Side-chain changes in an antibody Fv modelled against ZapA

A leucine in a loop of the target, the gammaproteobacterial cell division protein ZapA, is the most distinctive residue of this site: both the heavy and light chains of the starting antibody Fv close around it.

Target sequence: MSVSQPVLAVTVFGRDYQFKVPQGQQTQLQQLADSLNEKLSVLHSQSPLSSRDQLLVLTTLNTLLELSQLQQQSAQAQHSISNLLQQISGQLKPA

Starting design: VH: QVQLQESGPGLVKPSQTLSLTCSFSGFIWNDPLVVLGWIRQPSGKGLEWLAYILTDGRTTYNPSLKSRLTISKDTSKNQVSLKITSVTAADTAVYFCARAEEDKIGYWGQGTLVTVSS VL: DIQMTQSTSSLSASVGDRVTITCRASQRISKSLAWYQQKPGKAVKLLIYYADTLDSGVPSRFSGSGSGTDYTLTISSLQQEDFATYFCQQSFSIPLTFGQGTKLEIK

Predicted complex (target, then binder):
Amino acid sequence: MSVSQPVLAVTVFGRDYQFKVPQGQQTQLQQLADSLNEKLSVLHSQSPLSSRDQLLVLTTLNTLLELSQLQQQSAQAQHSISNLLQQISGQLKPA
Amino acid sequence: QVQLQESGPGLVKPSQTLSLTCSFSGFIWNDPLVVLGWIRQPSGKGLEWLAYILTDGRTTYNPSLKSRLTISKDTSKNQVSLKITSVTAADTAVYFCARAEEDKIGYWGQGTLVTVSS
Amino acid sequence: DIQMTQSTSSLSASVGDRVTITCRASQRISKSLAWYQQKPGKAVKLLIYYADTLDSGVPSRFSGSGSGTDYTLTISSLQQEDFATYFCQQSFSIPLTFGQGTKLEIK
């Protein structure tokens, strides 16, 4: 039998999910599941009778918005670094 | 069998703190979608939602009463408690413990009458 | 806050009648509406949730319908044990709010 990838079970808002994860990434997946559960619990406290599906969709949309904002911030930072490097390059002339 | 049993003081004087306890049985409260809480009904009037508490201890309060309400839990005793400070005659009501999840309040206690009178 | 209005506070009917109880929300609530039955001395009982889903163990003569702001509870053939007060409740937003109730009296 070939060696199969380890299976990690994580609990997301009371339900177990099994994932095949690369060796060495099980801790990261568990940390992501913990973060997801925290986000779901916060949203659930704001809407205590929302369905599981509604909470998951809202959490996903909020996470995608945060990702979009971080991508925008990263692009701005890369632009600022390019401008600085261009300034530095203009100052480095062979004698 | 899910069961919810309210316990309260019956009579409370104005300006005092009203304390209620709900003892629950017939389930282990470990599903994060399940919330426990309190709803009240003044005599001959409609129902008013007061508060829920989540399994992780986060709370949700009716905004109109939030400054006077505290909901708490003691999972080792299977109890959820509510305190209402600075009570007036307007707080006279039957108080219900409730268990809810998703779009439904599926389980209610029988209610306990609390009268605020001098 | 979302106001829930049950325009009829009391309704009389005979065993076997079809009865309809209405509930109006002050804004659209996306079917996040439940119906409850309350009898004196008894725990409140859930009948319908998500506007039209019958709770387990509730007799099939009960049904719910509606969307947007207008919702109804129907009892298709009234039975003696259906004498009670009926409340609607929205779960769309905090605070959770209830209609003032409709008392169904059997002639």

All structures and binding effects here are computed rather than measured, and they may be mistaken. Residues are numbered sequentially along each chain, without a standard antibody scheme.

At the start, that leucine, target Leu49, lies against heavy Tyr52, light Ser91 and light Leu96, and shares a backbone hydrogen bond with heavy Asp103. CDR-H2 follows the target helix from Glu38 to Ser45, while CDR-H1 reaches target Phe13, Gly14, His44 and Arg52. Each variant is made from and compared with the baseline, the best design so far.

1. Heavy T59K, in CDR-H2, amounts to a neutral change in predicted binding. Threonine only grazes target Ser45, and lysine makes no lasting contact with ZapA, so there appears to be little to lose or gain. The baseline stays as it is.

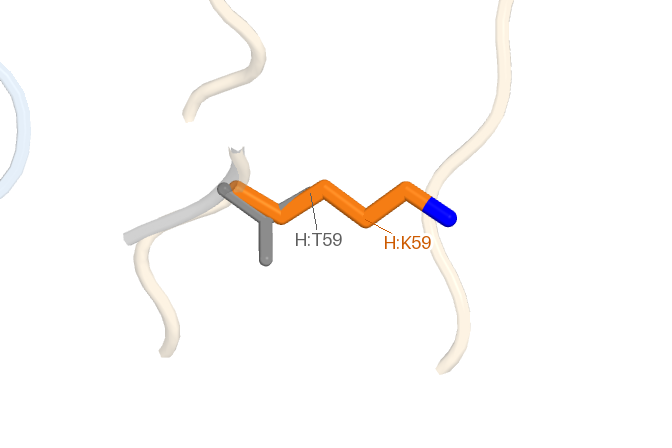
Heavy T59K, with the old side chain in gray and the new in orange; target residues, blue in the close-ups, are too distant to appear here. Each close-up shows one of several predicted models, with close polar atoms joined by dashes; only those that persist from model to model count as bonds in the text.

2. Given heavy E102F, the Fv will likely bind ZapA less well. The CDR-H3 glutamate rests against target Ser51, whereas phenylalanine cannot be placed with confidence. A bulky aromatic ring may be a poor match for this small polar neighbor. Glutamate is retained.

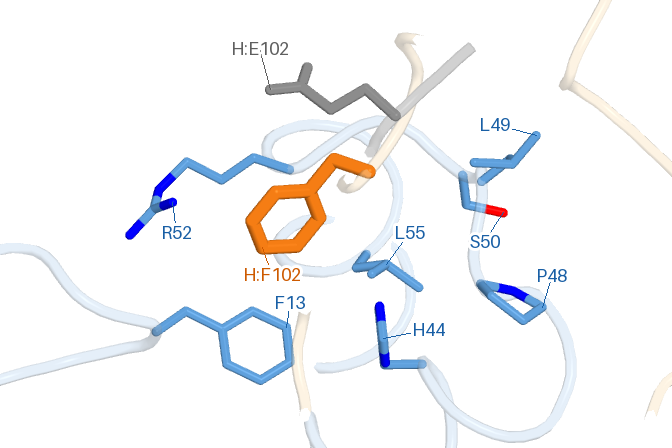
Heavy E102F, with target residues including Phe13, Leu49, Ser50 and Arg52.

3. With heavy L54P, binding is likely to be better. Leucine at this CDR-H2 position lies against target His44 and Ser45, while proline only brushes His44. The backbone hydrogen bond to target His44 also passes from heavy Pro32 to heavy Leu33. Since direct contact shrinks, the benefit may come from proline restricting the loop to a suitable shape. This variant becomes the baseline.

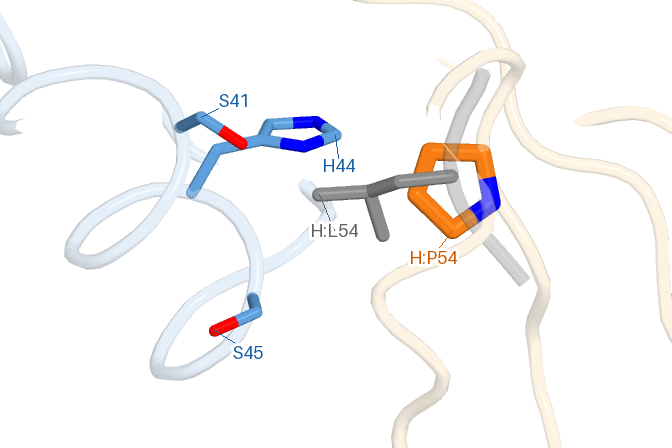
Heavy L54P beside target Ser41, His44 and Ser45.

4. Introducing light Q89V leaves predicted affinity about the same. The CDR-L3 glutamine has marginal contact with target Leu49, and the shorter valine has none that persists. A nonpolar side chain presumably adds little if it falls short of the leucine. The change is not kept.

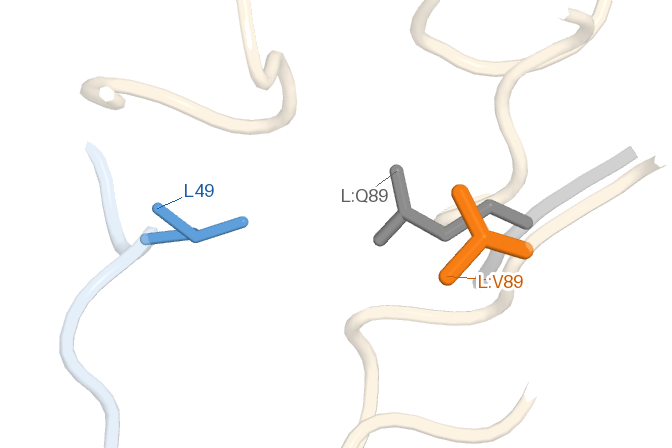
Light Q89V near target Leu49.

5. The assessment of heavy K104V is a probable large loss of affinity. Lysine in CDR-H3 scarcely reaches target Leu49, and the position of the valine is uncertain. So faint a contact does not explain so large an effect, although a β-branched residue might distort the loop next to heavy Asp103 and its backbone bond. Lysine stays.

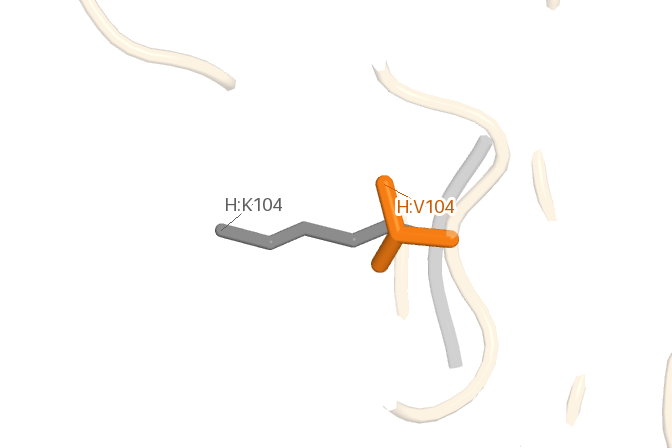
Heavy K104V, with no target residue near enough to be drawn.

6. Applied to the baseline, heavy L33E is predicted to be detrimental to binding. The CDR-H1 leucine sits against target Phe13 and Arg52. Glutamate keeps the backbone bond to target His44, meets Ser51 and hydrogen-bonds to the Arg52 backbone, but gives up the leucine's packing. The new polar contacts apparently cannot repay the loss of a nonpolar partner for the Phe13 ring, and the change is dropped.

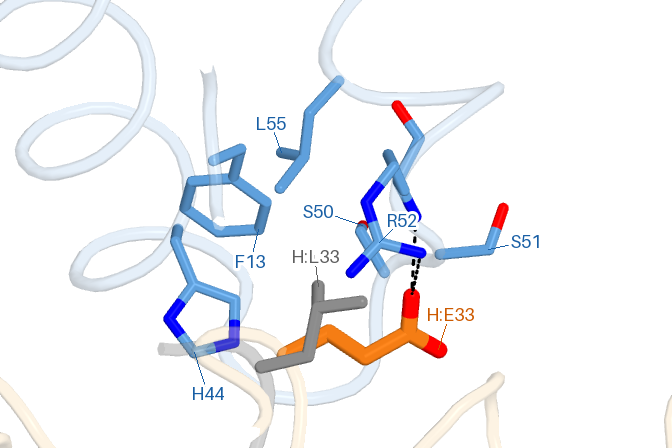
Heavy L33E, with target residues including Phe13, His44, Ser51 and Arg52.

7. Heavy I105V is, in sum, neutral for modelled binding. Both side chains sit in CDR-H3 at the very edge of target Leu49, and valine preserves the branched, nonpolar character. Elsewhere, heavy Thr60 gains packing against target Ser45, and heavy Leu33 loses its backbone bond to target His44. The baseline keeps isoleucine.

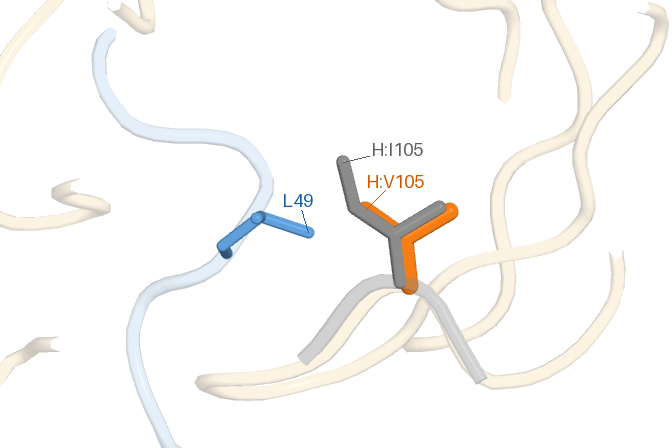
Heavy I105V near target Leu49.

8. If the Fv carries heavy E102Q, it will likely bind much as before. Glutamine rests on target Ser51 just as glutamate does, although the heavy Leu33 backbone bond to target His44 is lost. Together with E102F, this suggests that size and polarity matter more here than negative charge. The baseline is unchanged.

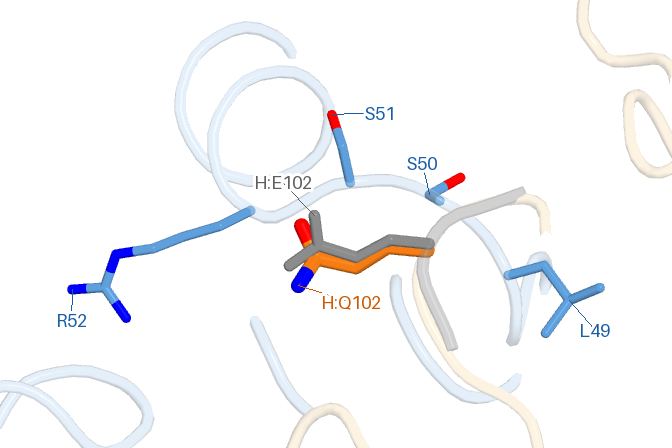
Heavy E102Q with target Leu49, Ser50, Ser51 and Arg52.

9. If heavy D103H is made, binding is expected to be stronger. Histidine preserves the backbone-to-backbone hydrogen bond between CDR-H3 and target Leu49 and adds packing against target Ser51, while heavy Tyr52 loses its packing on Leu49. The gain may reflect the broader surface of the ring, the removal of a negative charge, or both. The change joins L54P in the baseline.

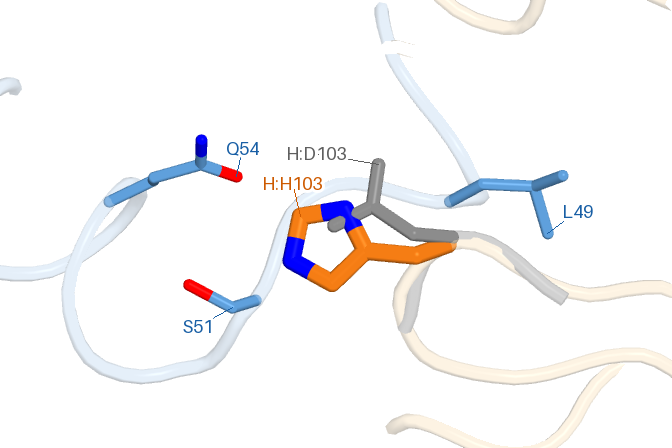
Heavy D103H with target Leu49, Ser51 and Gln54.

10. Introducing heavy P54N lowers the computed affinity. Asparagine, like proline, only skims target His44, but heavy Asp56 and Arg58 both lose their hydrogen bonds to target Ser41. A new salt bridge from heavy Asp31 to target Arg52 does not make up the difference, nor does packing of heavy Arg58 on target Ser41 and heavy Thr60 on target Pro48. Proline, which plausibly holds CDR-H2 in register with the helix, is retained.

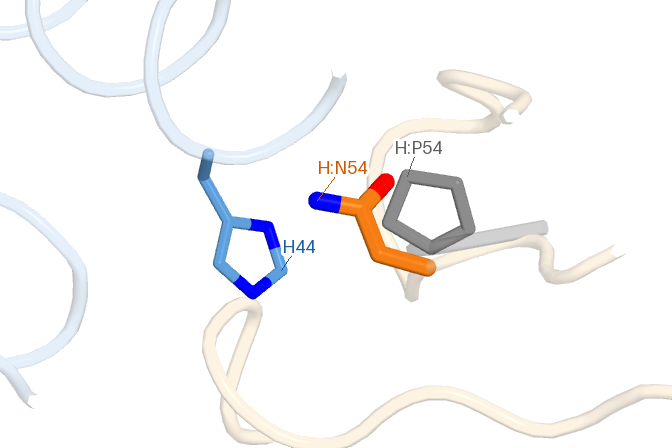
Heavy P54N beside target His44.

11. Light S32A probably makes no real difference to affinity. Neither serine nor alanine at this CDR-L1 position engages ZapA consistently. Heavy Tyr52 and His103 gain packing against target Leu49, as does heavy Thr60 against target Pro48, yet these added contacts bring no evident benefit. The change is not carried forward.

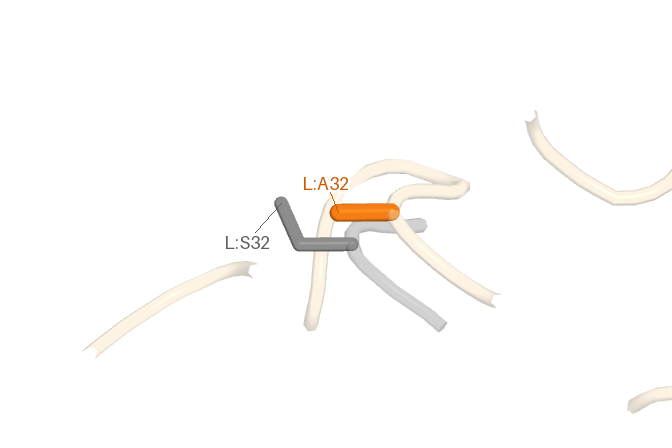
Light S32A, with no target residue within drawing distance.

12. In this Fv, heavy R58M is predicted to be neutral for binding. The CDR-H2 arginine forms a salt bridge with target Glu38, hydrogen-bonds to Ser41 and lies along Val42 and Ser45. Methionine keeps only the Ser45 packing. Exposed polar interactions compete with water, which may be why a long, uncharged side chain can substitute. Arginine remains in the baseline.

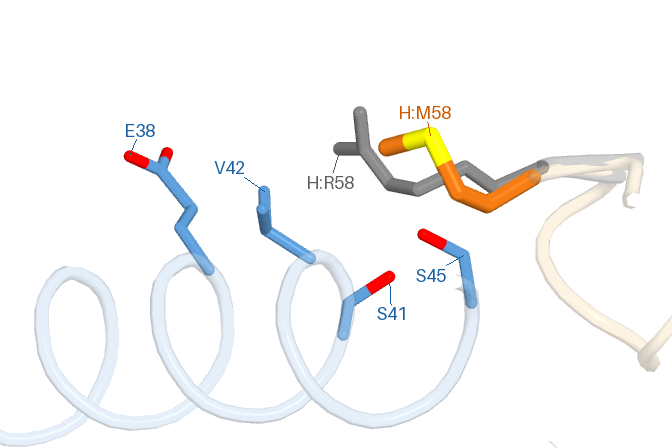
Heavy R58M with target Glu38, Ser41, Val42 and Ser45.

13. Heavy R58E amounts to a predicted setback. In place of arginine's salt bridge, hydrogen bond and packing, glutamate makes only glancing contact with target Ser41 and Ser45. Heavy Asp56 also loses its bond to Ser41. Because methionine manages without the salt bridge, the likelier causes are these further losses and repulsion from target Glu38. The change is set aside.

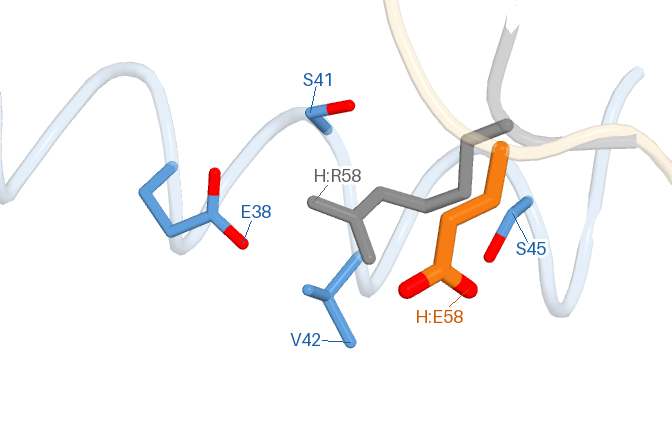
Heavy R58E with target Glu38, Ser41, Val42 and Ser45.

14. Given heavy A100G, the Fv will likely bind ZapA better. Alanine and glycine at this CDR-H3 position both have only slight contact with target Leu49, so the contacts do not account for the gain. Removing the methyl group may let the loop settle more easily around the leucine. The change enters the baseline alongside L54P and D103H.

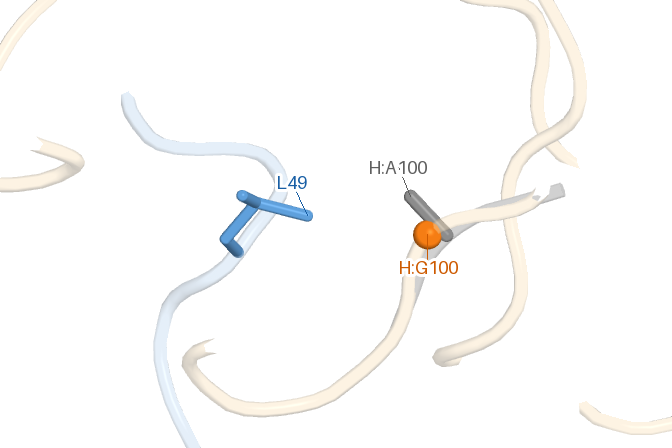
Heavy A100G near target Leu49.

15. With heavy I105R, binding is likely to be far poorer. In the current baseline, isoleucine packs against target Leu49, which arginine hardly touches. Given the earlier tolerance of valine, the position appears to suit a compact nonpolar side chain, whereas a long, charged one is costly to bury beside a leucine. Isoleucine stays.

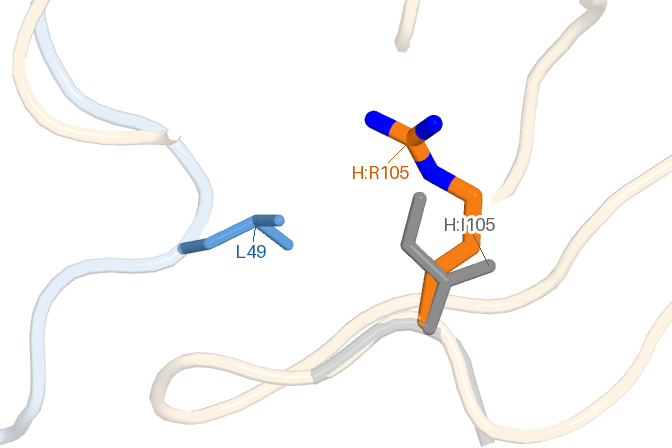
Heavy I105R near target Leu49.

16. Introducing heavy T55A roughly maintains the predicted affinity. Although the position is in CDR-H2, neither residue holds a contact with ZapA, and the threonine hydroxyl seems dispensable. The baseline is unchanged.

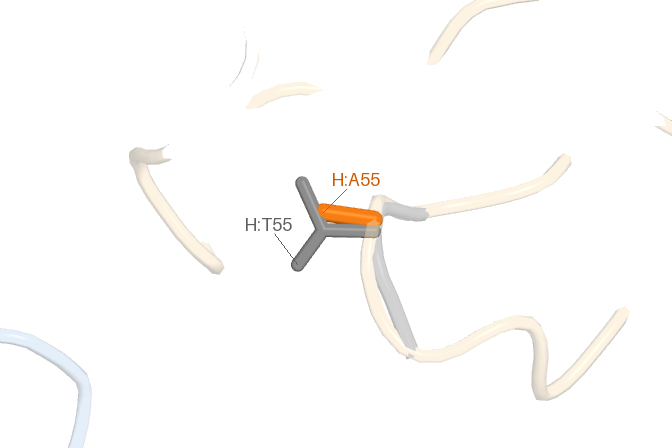
Heavy T55A, with no target residue close enough to show.

17. The expectation for heavy R58G is a loss of affinity. Glycine gives up arginine's contacts with target Glu38 and Val42 and only grazes Ser41 and Ser45. Heavy Asp56 again loses its bond to target Ser41, although heavy Leu33 regains a backbone bond to target His44. With R58M and R58E, this suggests that a long side chain resting on Ser45 helps seat CDR-H2. Arginine is kept.

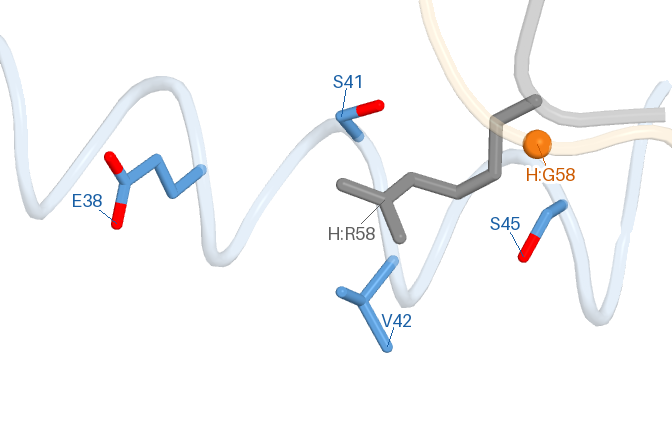
Heavy R58G with target Glu38, Ser41, Val42 and Ser45.

The best design overall carries heavy L54P, A100G and D103H, with the light chain unaltered. It is predicted to bind far better than the start, and its interface is modelled with moderate confidence.

Final design: VH: QVQLQESGPGLVKPSQTLSLTCSFSGFIWNDPLVVLGWIRQPSGKGLEWLAYIPTDGRTTYNPSLKSRLTISKDTSKNQVSLKITSVTAADTAVYFCARGEEHKIGYWGQGTLVTVSS VL: DIQMTQSTSSLSASVGDRVTITCRASQRISKSLAWYQQKPGKAVKLLIYYADTLDSGVPSRFSGSGSGTDYTLTISSLQQEDFATYFCQQSFSIPLTFGQGTKLEIK

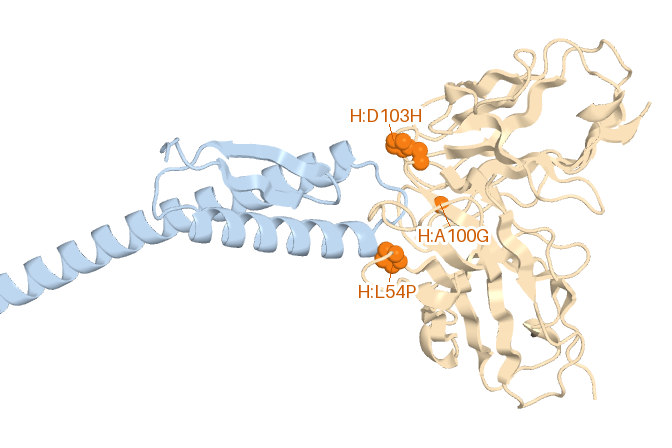
The whole final complex, with ZapA in pale blue, the Fv in pale orange and the changes heavy L54P, A100G and D103H as orange spheres.

The predictions favor a largely nonpolar enclosure for target Leu49, formed by heavy Ile105 with light Ser91 and Leu96, while heavy Tyr52 and light Ile94 cover target Pro48. In heavy CDR-H3 they favor glycine at 100, glutamate or glutamine at 102, lysine over valine at 104, and histidine at 103, which bonds to the Leu49 backbone and rests on target Ser51.

Along the target helix, they favor proline at heavy 54 and a long, non-acidic side chain at heavy 58, with the hydrogen bond from heavy Asp56 to target Ser41 intact. The salt bridge to target Glu38 appears optional. Target Phe13 is better served by leucine than by glutamate at heavy 33. The predictions weigh against charge at the nonpolar contacts made by heavy 33 and 105, an aromatic ring at heavy 102, and an acidic or absent side chain at heavy 58.